Target, a helix-turn-helix DNA binding domain protein from Emalynvirus: MEERTRAHTILREAFSATPHDISAYDLYDLVVNRRGISETTYRKAKKDMCLKSYRVGKKWYIKNPEKNIVTSLEDDIEKALIPLARGVEWEDFLSATKIALKRVRAL

Starting nanobody, numbered sequentially along the chain: QVQLVESGGGLVQAGGSLRLSCAASGFISSSSHDAWYRQAPGKEREWVAAILGSEGSTKYADSVKGRFTISRDNAKNTVYLQMNSLKPEDTAVYYCYVVDTGSYWGQGTQVTVSA

This is the structural model for those sequences.
Amino acid sequence: MEERTRAHTILREAFSATPHDISAYDLYDLVVNRRGISETTYRKAKKDMCLKSYRVGKKWYIKNPEKNIVTSLEDDIEKALIPLARGVEWEDFLSATKIALKRVRAL
Amino acid sequence: QVQLVESGGGLVQAGGSLRLSCAASGFISSSSHDAWYRQAPGKEREWVAAILGSEGSTKYADSVKGRFTISRDNAKNTVYLQMNSLKPEDTAVYYCYVVDTGSYWGQGTQVTVSA
């Protein structure tokens, strides 16, 4: 349980470096590889803190659990696009998005 | 145990540039999560920029986007903040924050931008 408490502390420290989301690779590398937390304990600590993951293209991200961040228009747009991009080839998604933006501008 | 020392602050005229450095006393891995915060007198500490992990993803507060650039030189154990087109509202004590073997704060360096 001491390692698990340490893992929670390390996760909070990592998310204090930025109000933004952190890539799953970078978070894993910091917590497991750099700080020496076992993969099992890391997985449990993420579950304890209810950390949510999502994918953009080929990269996975962990949502910053802090909700005090004032989001920019760009952040709001990105958040809306993520579920639509899931499982779609990047070029197809880009093409469709360009068409949709043209239609929105015409309103 | 790692200690962080900021340098490069000072007095500069509006429109000028400064480069802040944050040198670590010990080894900091290429996987570190590094940030700059600032605090003006009587105000809460404010996040400015971050460079995250081995991918080196950079993020900026809206108030500094396009003017400030965070970078890292792993060989020198040093994080930089290049500040261009400085404004009087950028006046603050700037702190570096590094998460690696532990989490560490620097002592701060004063930046003063005169009109």

All structures here are predicted, and the binding outcomes are computed from them rather than measured.

## Variant 1

True or false: swapping leucine 52 to histidine in CDR2 would boost the binder's predicted affinity.

Result: False; predicted affinity falls far below that of the starting design, which remains the reference, the best design so far. Leu52 rests against target Thr18, whereas the histidine variant cannot be placed reliably on the target. A polar ring may fit poorly where leucine offers a nonpolar surface.

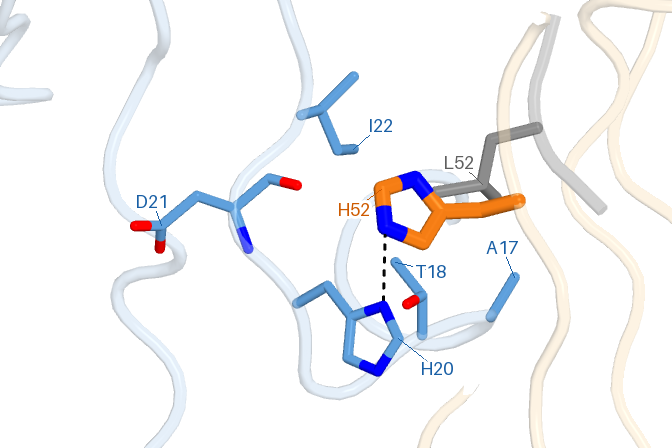
Leucine 52 to histidine near target Thr18, His20 and Ile22, with the old side chain gray, the new one orange and target residues blue. Throughout, dashed lines are the polar contacts of just the one model drawn; the description keeps to bonds found in a majority of the models.

## Variant 2

Which label fits aspartate 100 to phenylalanine in CDR3: beneficial, detrimental or neutral?

Result: Strongly detrimental to predicted binding. Asp100 forms a salt bridge with target Arg34 and a backbone hydrogen bond to Arg35. With phenylalanine, no dependable binding mode emerges, plausibly because this basic patch loses its acidic partner.

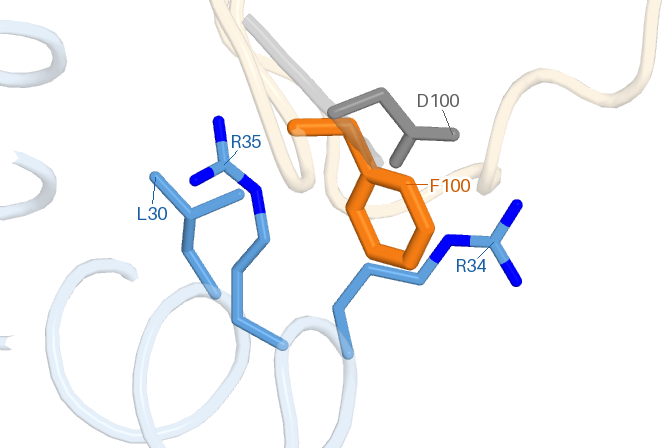
Aspartate 100 to phenylalanine, overlaid on the earlier pose beside target Leu30, Arg34 and Arg35.

## Variant 3

What happens to binding when CDR1 alanine 35 changes to arginine?

Result: It is predicted to drop sharply. The methyl group of Ala35 meets target Ala17, and arginine leaves the complex without a trustworthy arrangement. There is probably too little room for a long, charged side chain.

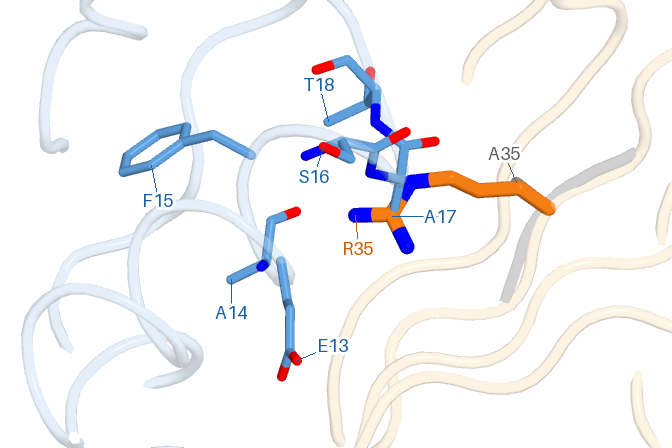
Alanine 35 to arginine, superimposed on the earlier pose near target Glu13 through Thr18.

## Variant 4

Does glutamate 55 to serine in CDR2 compromise recognition of the target?

Result: No, predicted recognition improves greatly, and this variant becomes the reference. Glu55 forms a salt bridge with target Lys59 but sits close to the equally negative Asp26. Ser55 instead hydrogen-bonds to Asp26 through both backbone and side chain.

Binder His33 also gains a bond to the Asp26 backbone, while binder Val99 loses contact with target Leu30. Replacing repulsion with hydrogen bonds appears to outweigh the lost salt bridge.

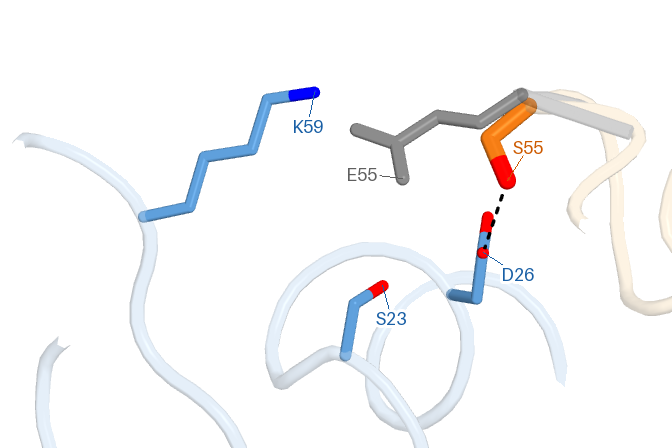
Glutamate 55 to serine, with target Ser23, Asp26 and Lys59.

## Variant 5

True or false: serine 54 to arginine in CDR2 would raise the modelled affinity.

Result: True, modelled affinity goes up, and the swap joins the reference. Ser54 only grazes the target. Arg54 lies against target Tyr25, makes a backbone hydrogen bond to Asp26 and forms a salt bridge with Asp29, so its reach and charge seem to suit this acidic helix. Elsewhere, binder Ser31 gains contact with target Arg34, and binder Gly102 loses its backbone bond to target Arg35.

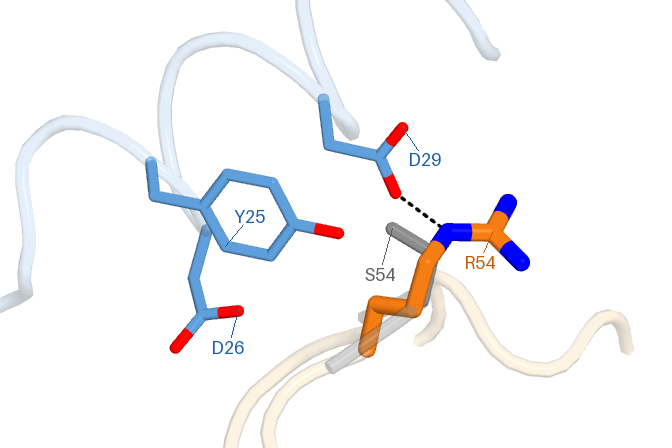
Serine 54 to arginine, with target Tyr25, Asp26 and Asp29.

## Variant 6

Is serine 55 to tyrosine in CDR2 beneficial, detrimental or neutral?

Result: Highly detrimental in the prediction, so serine stays. Tyr55 touches target Tyr25 but gives up the hydrogen bonds to Asp26. Binder Arg54 loses its hold on Tyr25 and Asp26, and binder Ser31 parts from target Arg34. The bulky ring probably disturbs the seating of the loop.

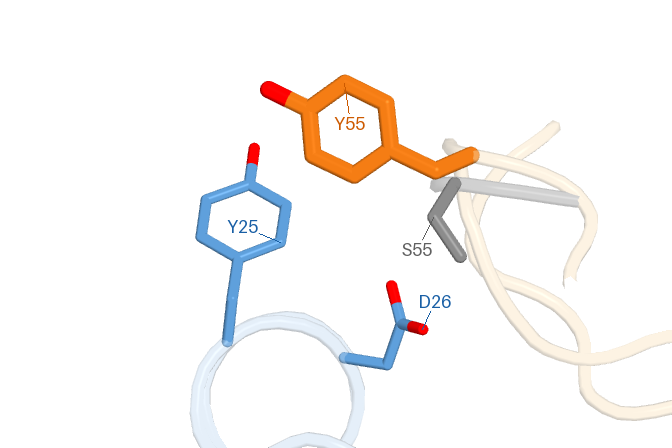
Serine 55 to tyrosine, beside target Tyr25 and Asp26.

## Variant 7

How does binding respond to serine 31 to lysine in CDR1?

Result: It is expected to weaken, and the reference stands. Lys31 contacts target Asp29, Asn33 and Arg34 but lacks serine's hydrogen bond to Asp29. Although binder Gly102 regains its bond to target Arg35, placing a positive charge beside Arg34 may cost more than these contacts repay.

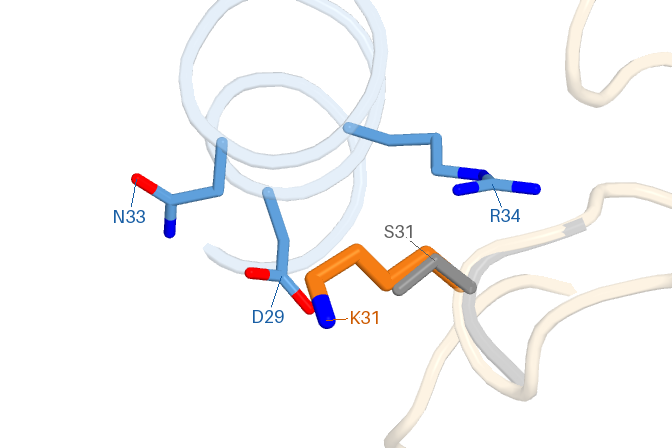
Serine 31 to lysine, with target Asp29, Asn33 and Arg34.

## Variant 8

Does alanine 35 to isoleucine in CDR1 compromise recognition?

Result: Yes, predicted recognition suffers badly, and alanine stays. Where Ala35 fits against target Ala17, isoleucine yields no credible placement of the binder. Since a hydrophobic residue fails here as arginine does, size is the likelier problem than charge.

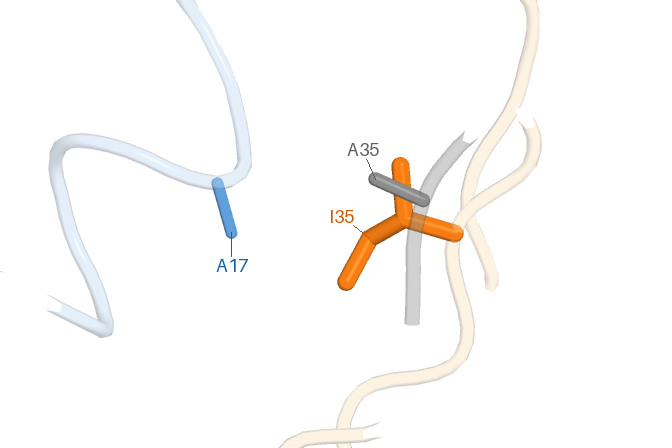
Alanine 35 to isoleucine, next to target Ala17.

## Variant 9

True or false: histidine 33 to phenylalanine in CDR1 would boost the computed affinity.

Result: True, computed affinity rises, and Phe33 enters the reference. His33 touches target Ile22, Asp26 and Leu30 and hydrogen-bonds to the Asp26 backbone. Phenylalanine gives up that bond, keeps the packing and also reaches Ala14, Ala17 and Leu27. This largely hydrophobic pocket apparently prefers a nonpolar ring.

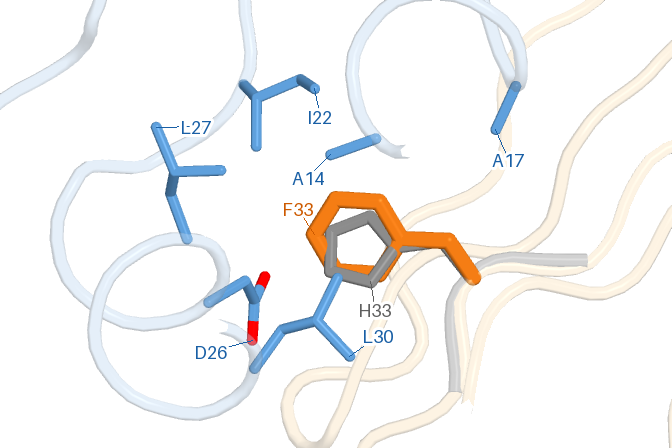
Histidine 33 to phenylalanine, among target Ala14, Ala17, Ile22, Asp26, Leu27 and Leu30.

## Variant 10

Which label suits glycine 53 to serine in CDR2: beneficial, detrimental or neutral?

Result: Severely detrimental to modelled binding, so glycine remains. Gly53 just brushes target Asp26, and serine finds no lasting contact. Binder Leu52 shifts from target Thr18 to Asp26, while binder Arg54 gains packing against target Asp29 but loses its backbone bond to Asp26. The loop may need glycine's small size or flexibility to position these neighbours.

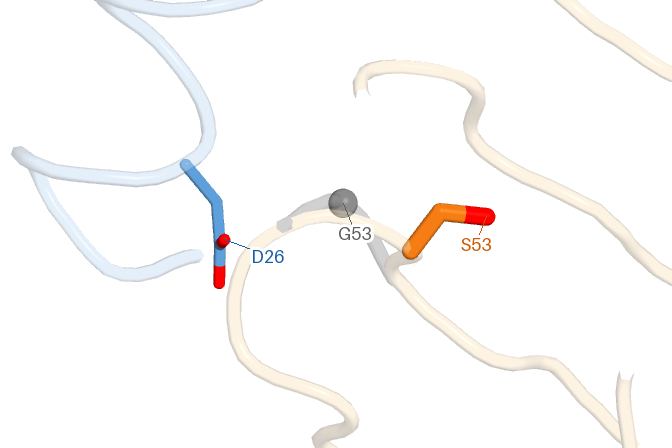
Glycine 53 to serine, near target Asp26.

## Variant 11

What happens to binding with serine 103 to glycine in CDR3?

Result: It is predicted to stay about level, and the swap is not kept. Ser103 touches and hydrogen-bonds to target Glu13. Glycine bonds to the same residue through its backbone, which may compensate.

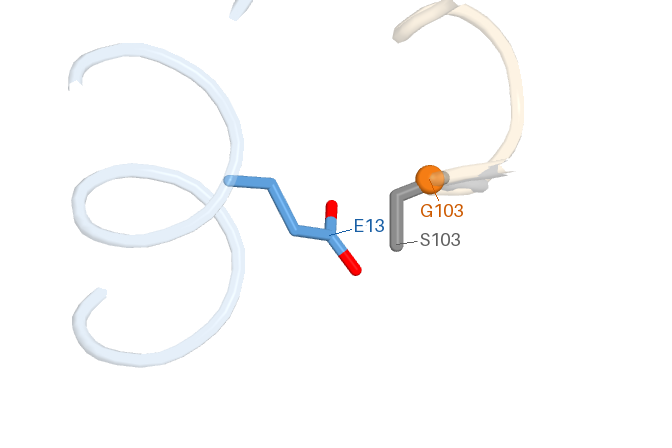
Serine 103 to glycine at target Glu13, with the old binder overlaid on the new pose.

## Variant 12

Does serine 31 to methionine in CDR1 impair recognition?

Result: No, predicted recognition is essentially unaffected, and the reference holds. Met31 lies along target Asp29, Asn33 and Arg34 without serine's hydrogen bond, and binder Arg54 loses its contacts with target Tyr25 and Asp26. The added packing may offset these losses. Methionine touches the same residues as lysine, which supports charge as lysine's drawback.

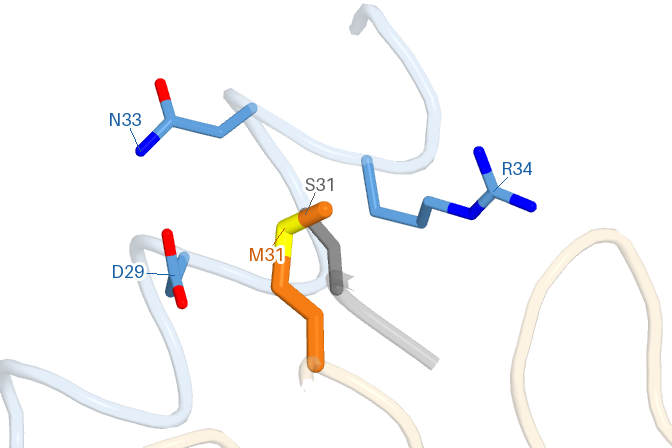
Serine 31 to methionine, with target Asp29, Asn33 and Arg34.

## Variant 13

True or false: serine 29 to leucine in CDR1 would increase the predicted affinity.

Result: False; predicted affinity goes down, and serine is retained. Ser29 touches and hydrogen-bonds to target Arg34, while leucine makes no consistent contact. A small hydroxyl-bearing side chain seems the better partner for this arginine.

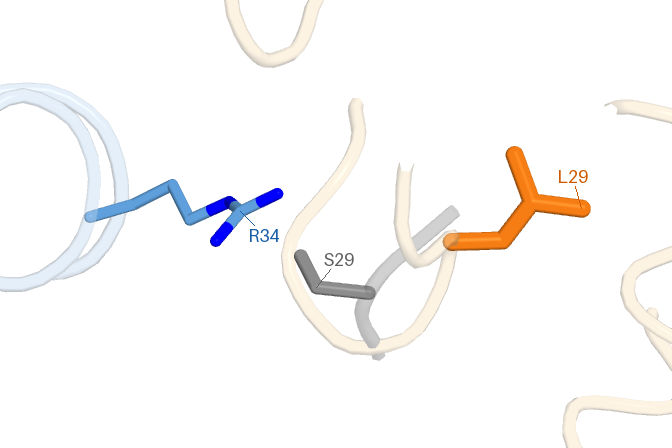
Serine 29 to leucine, near target Arg34.

## Variant 14

Is tyrosine 97 to phenylalanine in CDR3 beneficial, detrimental or neutral?

Result: Roughly neutral in the prediction, so the reference keeps tyrosine. Either ring rests on target Ser16 and Ala17. Removing the hydroxyl costs a hydrogen bond to the backbone of target Glu13, and binder Ser103 also loses its bond to Glu13. Those bonds appear to contribute little.

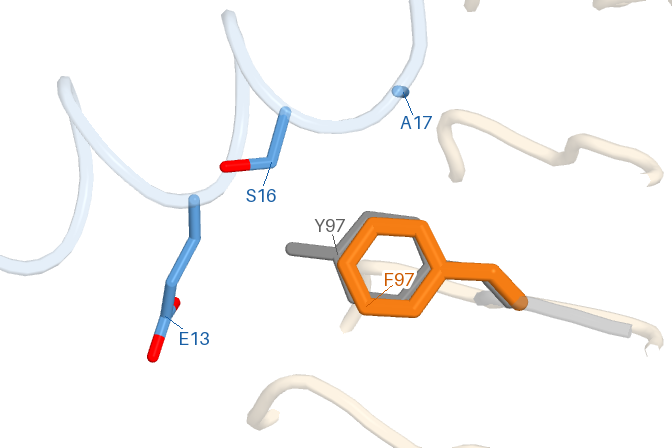
Tyrosine 97 to phenylalanine, with target Glu13, Ser16 and Ala17.

## Variant 15

What becomes of binding with phenylalanine 33 to tyrosine in CDR1?

Result: It is predicted to fall steeply, and phenylalanine stays. Phe33 fills the pocket around target Ile22, Leu27 and Leu30, but the tyrosine variant has no convincing bound arrangement. The extra hydroxyl may crowd the pocket or be buried without a partner.

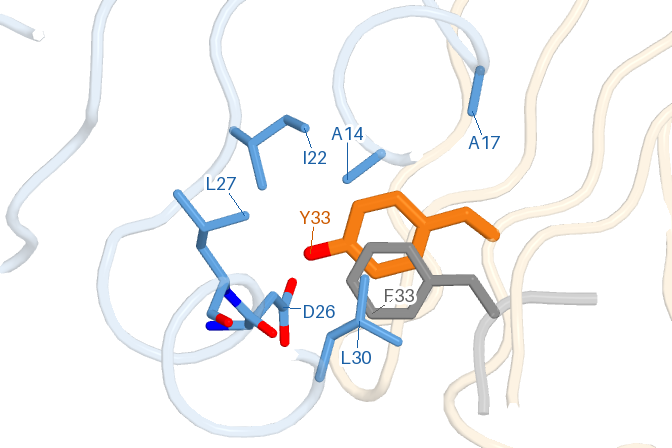
Phenylalanine 33 to tyrosine, among target Ala14, Ala17, Ile22, Asp26, Leu27 and Leu30.

## Variant 16

Does serine 31 to alanine in CDR1 compromise recognition?

Result: No, modelled recognition is about the same, and the reference is unchanged. Ala31 keeps the contact with target Arg34 and loses the hydrogen bond to Asp29. As with methionine, that bond looks dispensable.

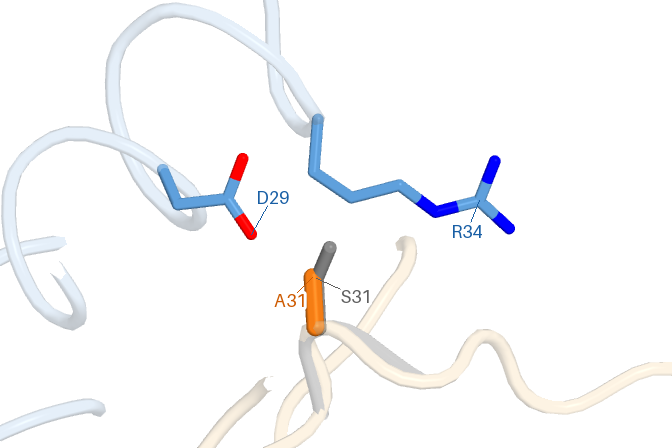
Serine 31 to alanine, beside target Asp29 and Arg34.

## What the target wants

The best design combines glutamate 55 to serine, serine 54 to arginine and histidine 33 to phenylalanine. Its interface is modelled with confidence, and it is predicted to bind far better than the start.

Final sequence: QVQLVESGGGLVQAGGSLRLSCAASGFISSSSFDAWYRQAPGKEREWVAAILGRSGSTKYADSVKGRFTISRDNAKNTVYLQMNSLKPEDTAVYYCYVVDTGSYWGQGTQVTVSA

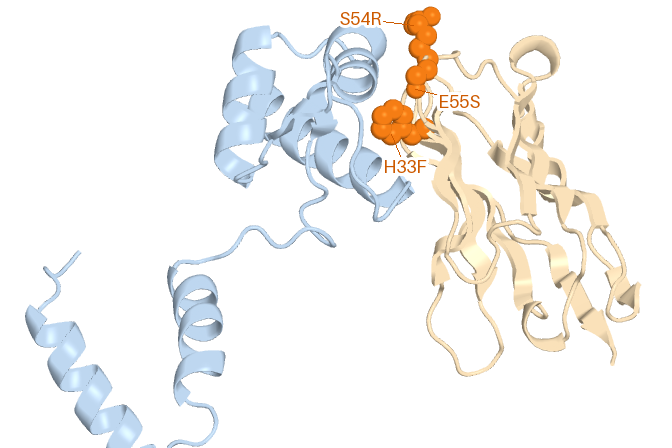
The whole final complex, with the target pale blue, the binder pale orange and side chains that differ from the start as orange spheres.

The predictions favor a nonpolar aromatic ring at binder position 33 for the target's hydrophobic pocket, and a small alanine at 35 against target Ala17. Facing target Asp26 and Asp29, they favor arginine at 54 and a small hydrogen-bond donor at 55, supported by Leu52 and Gly53. Around target Arg34, they prefer an acid at binder position 100 and a small polar residue at 29.

Binder positions 31, 97 and 103 tolerate the uncharged swaps tried. Framework Tyr37, Trp47 and Lys59 contact the target between Ser16 and His20, but their importance is untested.

The predictions argue against bulk at 35, tyrosine at 33, glutamate or tyrosine at 55, histidine at 52, serine at 53, lysine at 31, and hydrophobic replacements at 29 or 100.